Student: How does a binder grip a mostly helical surface crowded with charged and polar side chains that water already satisfies? That is the problem at this site on a bacterial thiamine-binding protein domain-containing protein.

Target: MNVMVDLCIVPLGEGTSLSKYIAECTRILRGNGLKTTLHGFGTIIEGDWDEVFDSIKQCHLALHNELGVERITTTIKLGTRTDKAQSAEDKVNAVERLLSKP

Starting nanobody: QVQLVESGGGLVQAGGSLRLSCAASGFTIDPTFMHWYRQAPGKEREWVAAINGRTGRTHYADSVKGRFTISRDNAKNTVYLQMNSLKPEDTAVYYCNVWVFGREVPSGRYWGQGTQVTVSA

Here is the predicted structure of the unmutated complex.
């Protein structure tokens, strides 16, 4: 089953610069073959349900074990559908087409 | 104790083939991601291929698609990288990497020691 996840991983107590943690998580997600789109409040991840959740767990392990993060709070907005295949880009494109109508 | 040992590296002429092995001990290969990385002299370590043990799905860096194949043998607790049509730019130390979701050993990402691959023109 494919899943679309909007992932927000927040290391707590790590100051104001979180880019290195997000970069490491992004490397993990992409190295697992997941379609990954960064945005201002998180990361859109698309792929197989089991692979996406395995990869989110790997992100937590890497941050704790390798980057020394003591506490992480993660927010996940997750969607699945069975009536048709649709990517995050398809959702955006559908809205953009409506906006371009005269 | 988790231990990963790469083997199968060597010197090969361009266009040739090699098969790398990564034998794991201290854990059973679980439905987790296993990877091959490589590092050329003076460059950063670069991801090459991944296999998910749960789904059997494989993923490749663009630079190796169509030439390299990752596979696994659960009975031997081993992952392989079949490298065909080798080019001089494939010259690097190749590392395997596994994720362990611990029952018998600490959870985390474990690396092998690397095996040298040298492709001559």
């Amino acid at each position: 089953m494919n899943v679309m996840v909007d992932l927000c991983i927040v290391p707590l107590g790590e100051g104001t610069s979180l880019s290195k943690y997000i970069a490491e998580c992004t490397r993990i997600l992409r190295g697992n073959g997941l379609k990954t789109t960064l945005h201002g409040f998180g990361t859109i991840i698309e792929g197989d349900w089991d692979e996406v959740f395995d990869s989110i767990k790997q992100c937590h392990l890497a941050l704790h074990n390798e980057l020394g993060v003591e506490r992480i709070t993660t927010t996940i907005k997750l969607g699945t559908r069975t009536d048709k295949a649709q990517s995050a880009e398809d959702k955006v494109n559908a809205v953009e087409r409506l906006l371009s109508k005269p | 104790q988790v231990q990963l040992v790469e083997s199968g590296g060597g010197l090969v002429q361009a266009g040739g083939s090699l098969r790398l092995s990564c034998a794991a001990s201290g854990f059973t290969i679980d439905p987790t991601f296993m990877h091959w990385y490589r590092q050329a002299p003076g460059k950063e370590r670069e991801w090459v291929a991944a296999i998910n043990g749960r789904t059997g799905r494989t993923h490749y860096a663009d630079s190796v698609k169509g030439r390299f194949t990752i596979s696994r043998d659960n009975a031997k607790n081993t992952v392989y990288l079949q490298m065909n049509s080798l080019k001089p730019e494939d010259t690097a130390v190749y590392y395997c990497n596994v994720w362990v979701f611990g029952r018998e050993v600490p959870s985390g990402r474990y690396w092998g020691q690397g095996t040298q691959v040298t492709v001559s023109a």

Tutor: It has to repay the water it displaces, by pairing charges, making hydrogen bonds and covering what nonpolar surface there is. All structures and outcomes here are computed, with each effect inferred by comparing predicted interfaces, and nothing is measured. Numbering runs sequentially along each chain, without an antibody scheme, and mutations are always in the binder.

Student: Give me a call on H to Q at position 35, R to N at 54 and F to W at 101. H35 hydrogen-bonds to target G31 and N32, R54 pairs with target D54, and F101 lies against target K57, Q58 and L61. Keep, cut, or indifferent?

Tutor: Cut; predicted binding worsens. The variant has no reliable placement on the target. Losing a salt bridge may contribute, but the mutations cannot be judged separately.

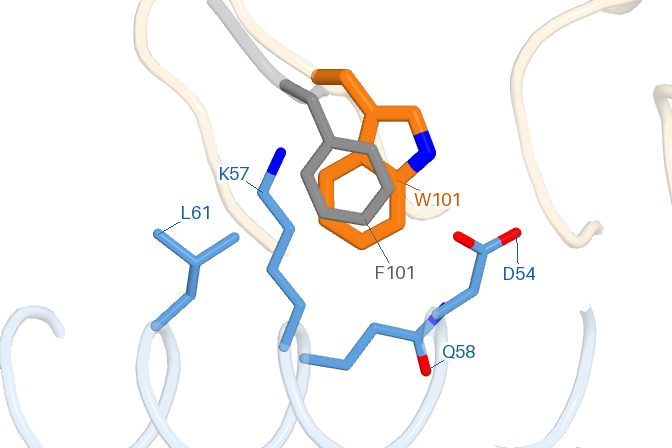
F to W at position 101 beside target K57, Q58 and L61, with the old side chain gray, the new one orange and the target blue. Here and below, any dashes link polar atoms that lie close in one sampled model; only those that persist from model to model count as bonds in the text.

Student: Would you expect H to K at position 59, G to N at 108 and R to Q at 109 to help? H59 contacts target N32 and G33, G108 grazes target L61 and N65, and R109 forms salt bridges with target E24 and E66.

Tutor: No, they should hinder engagement, and the docking becomes uncertain. Neutral glutamine cannot balance those glutamates, which is one plausible cost.

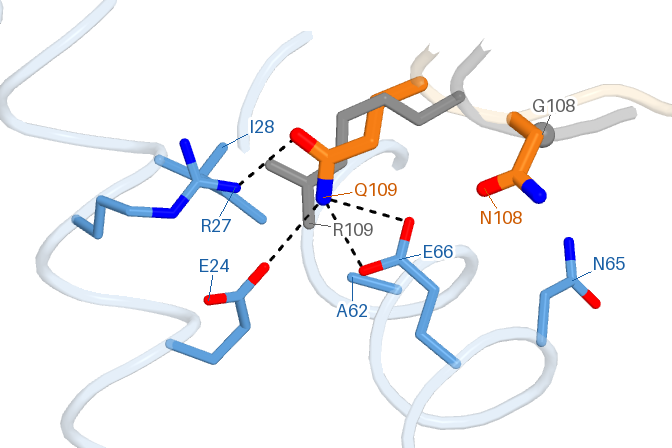
R to Q at position 109 and G to N at 108, near target E24, N65 and E66.

Student: Evaluate T to K at position 55, W to L at 99 and S to N at 107. T55 hydrogen-bonds to target E51, W99 covers target I28, Q58 and L61, and S107 meets target L61 and N65.

Tutor: A worse binder in prediction, with no dependable pose. Leucine may cover too little of the surface the tryptophan occupies.

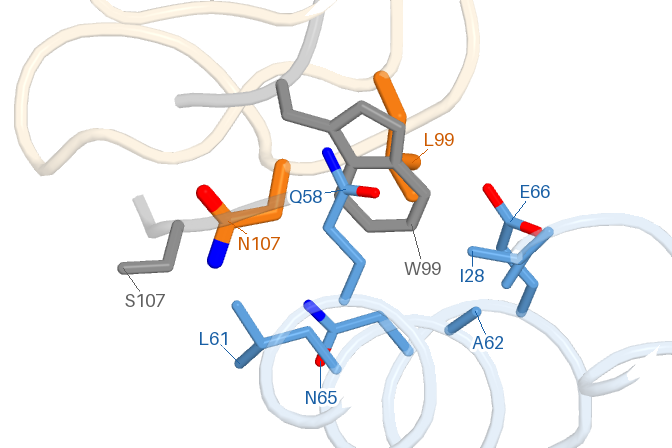
W to L at position 99 and S to N at 107, near target I28, Q58, L61 and N65.

Student: Judge N to L at position 52, F to L at 101 and R to T at 109. N52 rests against target E51, F101 against target K57, Q58 and L61, and R109 bridges target E24 and E66. Does binding drop?

Tutor: Yes, it is predicted to drop sharply, leaving no clear pose. An aromatic ring and a positive charge vanish together, and either could matter.

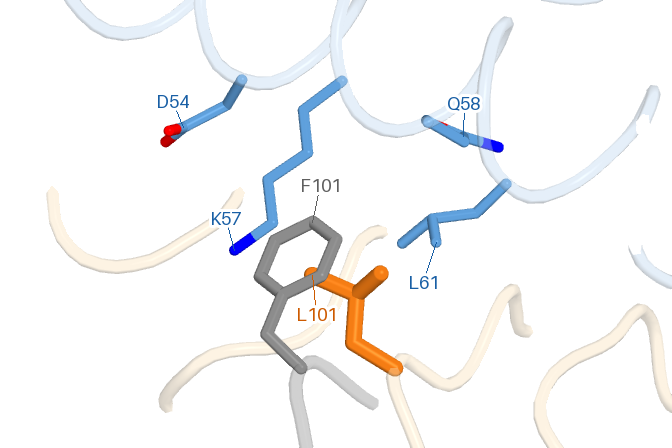
F to L at position 101, near target K57, Q58 and L61.

Student: What is your call on F to R at position 33, H to D at 59 and R to H at 109? F33 lies on target N32 and E51, H59 bonds to the target N32 backbone, and R109 holds target E24 and E66.

Tutor: Cut; modelled binding worsens greatly, and the placement is unresolved. Aspartate brings negative charge toward an acidic face, while histidine is short and mostly neutral, so I suspect poorer charge matching.

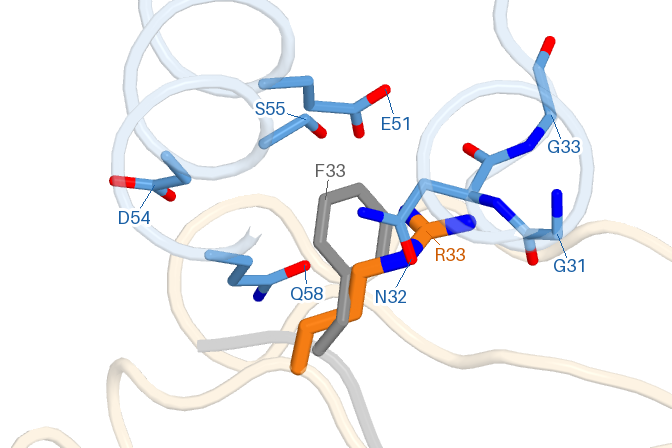
F to R at position 33, laid onto the earlier design's pose, near target N32 and E51.

Student: Should H to R at position 59, F to V at 101 and S to R at 107 help? H59 touches target N32 and G33, while F101 and S107 both touch target L61.

Tutor: No, they should hinder engagement badly, and no convincing complex emerges. Added positive charge does not rescue this combination, perhaps because valine leaves the helix poorly covered.

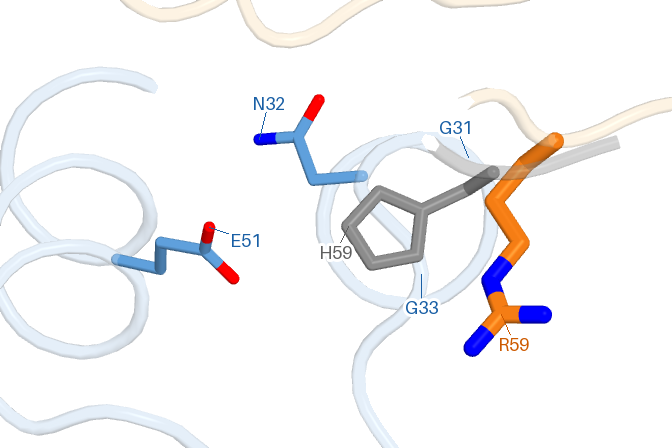
H to R at position 59, near target G31, N32, G33 and E51.

Student: Evaluate T to L at position 32 alone. This CDR1 threonine has no lasting contact with the target.

Tutor: A worse binder, as modelled. The leucine makes no steady contact either, and binder T55 loses its hold on target E51. The effect appears indirect.

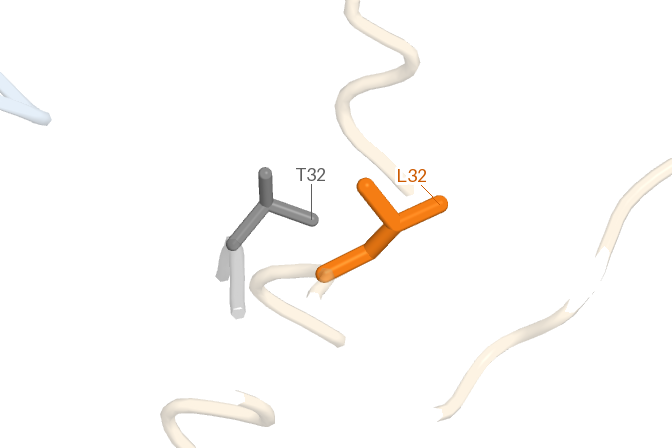
T to L at position 32, with no target residue close enough to draw.

Student: Judge P to S at position 31, also out of steady contact. Does binding drop?

Tutor: No, predicted binding holds steady, and serine stays off the target. Binder N52 and W99 gain hydrogen bonds to target E51 and Q58 respectively, while binder T55 and R57 lose contact with that glutamate in whole or part. The changes may cancel.

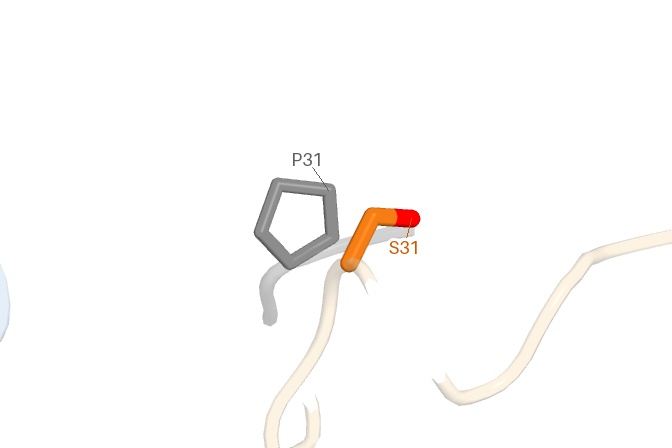
P to S at position 31, with no target residue close enough to draw.

Student: Keep or cut D to R at position 30, R to K at 54 and W to F at 99? D30 sits off the interface, R54 meets target D50 and D54, and W99 covers target I28, Q58 and L61.

Tutor: Cut; computed binding worsens and the pose is doubtful. Lysine keeps arginine's charge without its broad hydrogen-bonding head, but nothing here identifies the culprit.

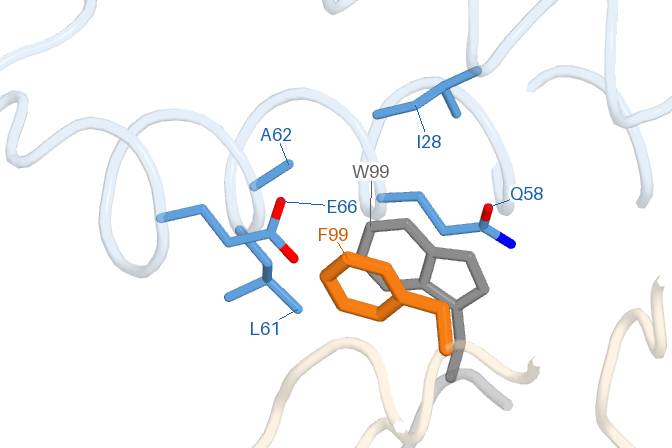
W to F at position 99, near target I28, Q58 and L61.

Student: Would S to N at position 107 help by itself? The serine touches target L61, and its backbone bonds to target N65.

Tutor: No, predicted engagement seems unaffected. Asparagine keeps both interactions, understandably for a bond made by the backbone. This suggests it was not the main problem when combined with mutations at 55 and 99.

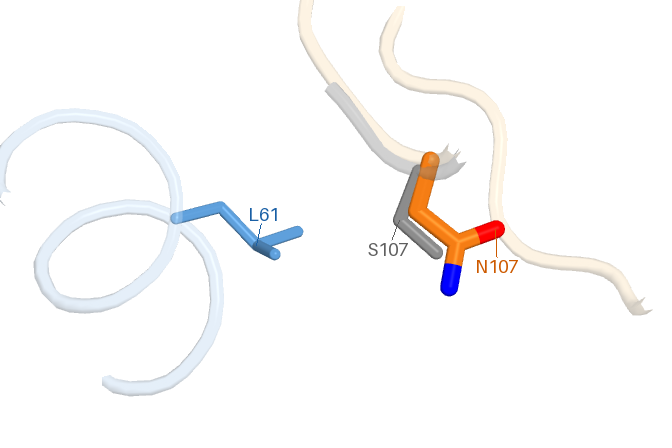
S to N at position 107, beside target L61.

Student: Evaluate H to S at position 35, N to K at 52 and G to D at 108. H35 bonds to target G31 and N32, N52 touches target E51, and G108 skims target L61 and N65.

Tutor: A far worse binder by prediction, without a trustworthy pose. Serine may be too short to replace the histidine's bonds, though the other mutations could also be responsible.

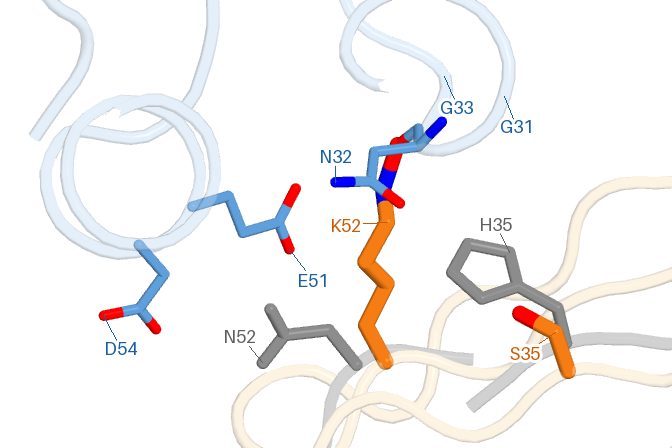
N to K at position 52 and H to S at 35, near target G31, N32 and E51.

Student: Judge S to D at position 107, where serine meets target L61 and N65. Does binding drop?

Tutor: No, it holds steady in the model. Aspartate preserves those contacts but finds no charged partner, and binder T55 and H59 loosen somewhat. The starting design remains the running best.

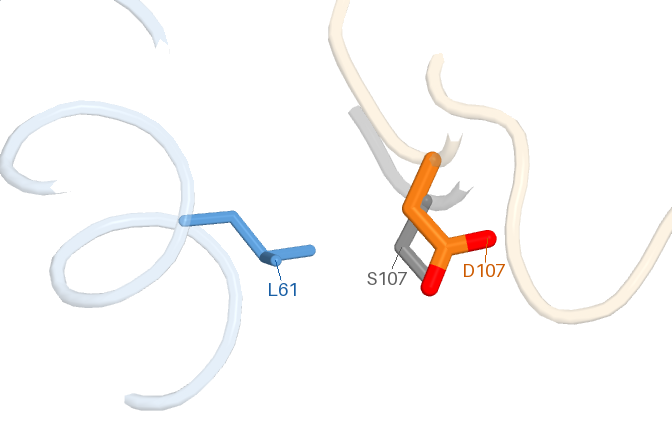
S to D at position 107, beside target L61.

Student: Give me a call on W to F at position 99, S to E at 107 and G to Q at 108. W99 covers target I28, Q58 and L61, S107 meets target L61 and N65, and G108 only brushes that pair.

Tutor: Keep; predicted binding improves, and all three enter the running best. F99 retains the tryptophan's partners and adds target A62, E107 forms a salt bridge with target K57, and Q108 stays peripheral. Binder N52 replaces T55 in bonding to target E51. Glutamate's extra length may reach a lysine that aspartate misses, but no mutation earns sole credit.

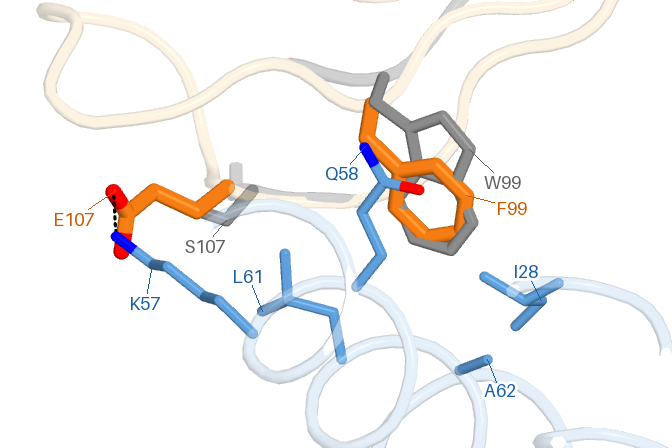
W to F at position 99 and S to E at 107, near target K57, Q58, L61 and A62.

Student: Would you expect I to F at position 29 to help? This CDR1 isoleucine makes no regular contact with the target.

Tutor: Yes, it should help, and F29 joins the running best. It makes no regular contact either, so the interface does not explain the gain. It might support the loop from within.

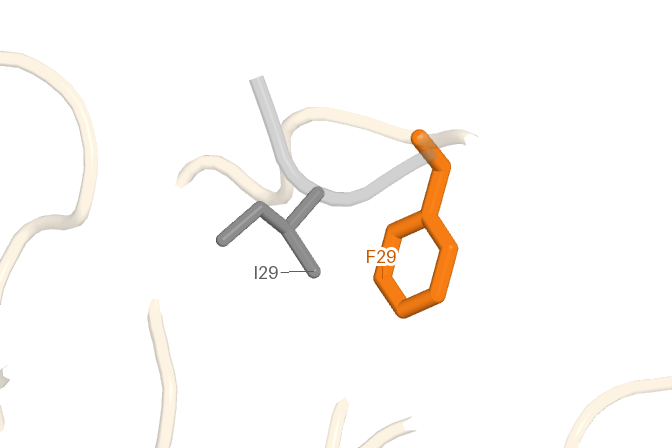
I to F at position 29, with no target residue close enough to draw.

Student: Evaluate F to L at position 99. In the running best, the ring lies against target Q58, L61 and A62.

Tutor: A much worse binder in prediction. Leucine keeps only target Q58, and a regained bond from binder T55 to target E51 does not compensate. Being hydrophobic seems insufficient here; the patch probably needs a ring's reach and breadth.

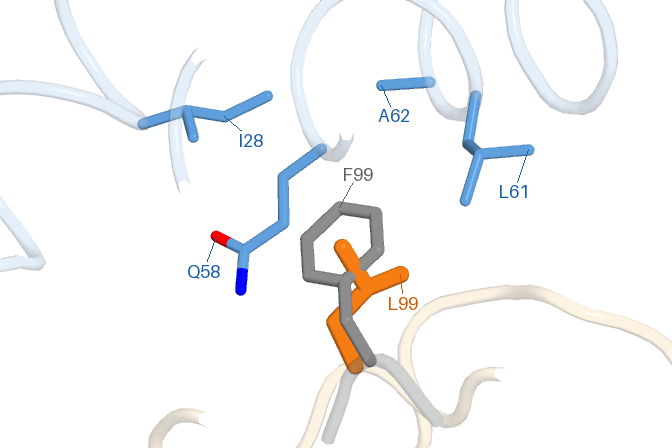
F to L at position 99, near target Q58, L61 and A62.

Student: Judge H to W at position 35, F to R at 101 and R to H at 109. H35 meets target G31 and N32, F101 spans target D54, K57, Q58 and L61, and R109 pairs with target E24 and E66. Does binding drop?

Tutor: Yes, the predicted drop is steep, and the docking is unreliable. Tryptophan may crowd the target's loop, arginine may repel target K57, and histidine probably weakens the charge pairing.

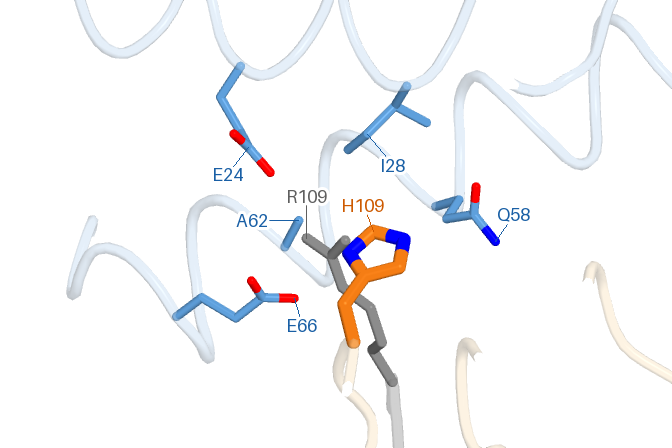
R to H at position 109, near target E24 and E66.

Student: What is your call on F to Y at position 99, F to Q at 101 and E to Y at 107? All three old residues touch target L61, and E107 also pairs with target K57.

Tutor: Cut; modelled binding worsens. Y99 keeps target Q58 and A62 but loses L61, and Q101 loses steady contact altogether. Y107 touches target L61 and bonds to N65, without the salt bridge. Less nonpolar coverage and the missing charge pair likely outweigh the contacts CDR2 gains.

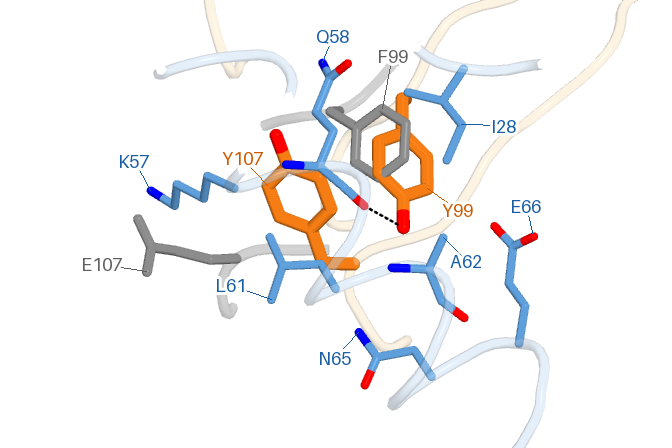
F to Y at position 99 and E to Y at 107, near target K57, Q58, L61 and A62.

Student: Would R to P at position 57, H to F at 59 and R to E at 109 help? R57 pairs with target E51, H59 touches target G33, and R109 pairs with target E24 and E66.

Tutor: No, they should hinder engagement severely, and no pose is credible. Proline cannot form a salt bridge, and glutamate would face like charges, so electrostatics is a likely cause.

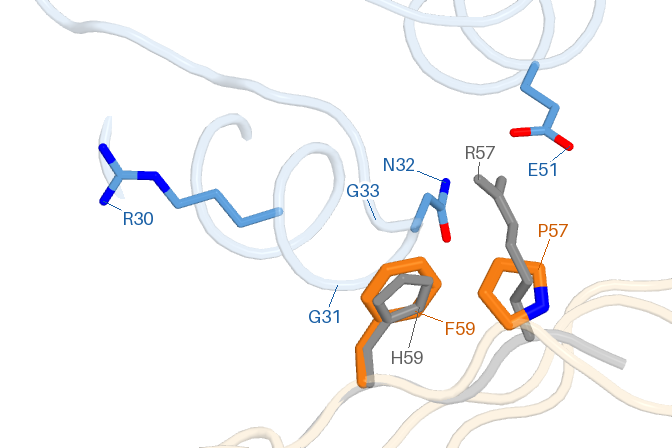
H to F at position 59 and R to P at 57, laid onto the earlier design's pose, near target N32, G33 and E51.

Student: Evaluate P to S at position 31, T to L at 32 and G to V at 53. P31 and G53 lack steady contacts, and T32 now grazes target D54.

Tutor: A better binder by prediction, so all three are carried forward. L32 settles against target D50, E51 and D54, its backbone bonding to the last. S31 brushes target D54, V53 stays clear, and binder H59 regains target N32. In the starting design, the leucine alone hurt and the serine alone was neutral. Removing proline may let the loop bring leucine in, but V53 or the earlier mutations could also enable it.

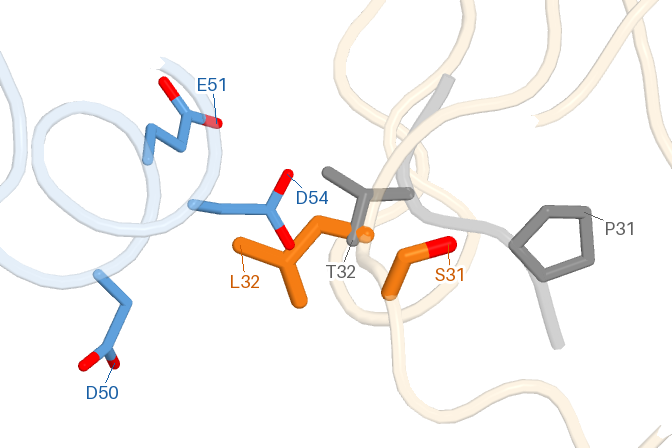
T to L at position 32 and P to S at 31, near target D50, E51 and D54.

Student: Which design is best overall, and what does this target want?

Tutor: That variant, whose predicted binding is far better than the start's, though its modelled interface is only moderately confident.

Final nanobody: QVQLVESGGGLVQAGGSLRLSCAASGFTFDSLFMHWYRQAPGKEREWVAAINVRTGRTHYADSVKGRFTISRDNAKNTVYLQMNSLKPEDTAVYYCNVFVFGREVPEQRYWGQGTQVTVSA

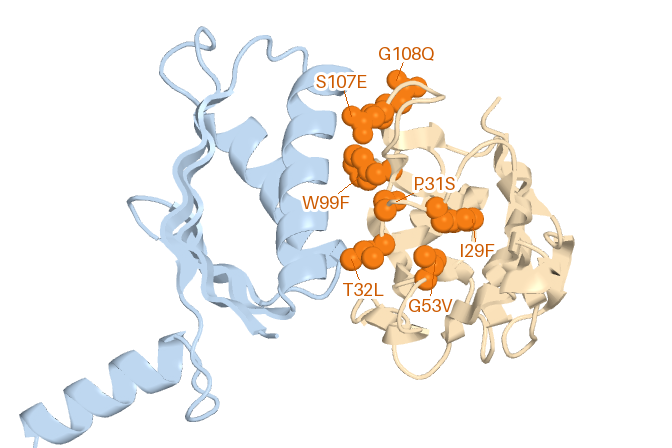
The whole final complex, with the target pale blue, the binder pale orange and side chains that differ from the start as orange spheres.

Tutor: The predictions favor aromatic coverage of the helix around target Q58, L61 and A62, supplied by binder F99 and F101. Around that core they favor matched charges: binder R109 for target E24 and E66, R54 for target D50, R57 for target E51, and E107 for target K57. Binder H35, W47 and H59 hydrogen-bond to the target's G31 and N32 turn, with binder F33 alongside and N52 bonding to target E51. In CDR1 they favor F29, and L32 only in the right context.

They argue most directly against leucine at 99. Every variant replacing H35, H59, F101 or R109 also fares worse in prediction, so avoid losing those side chains, remembering that each was changed only alongside others.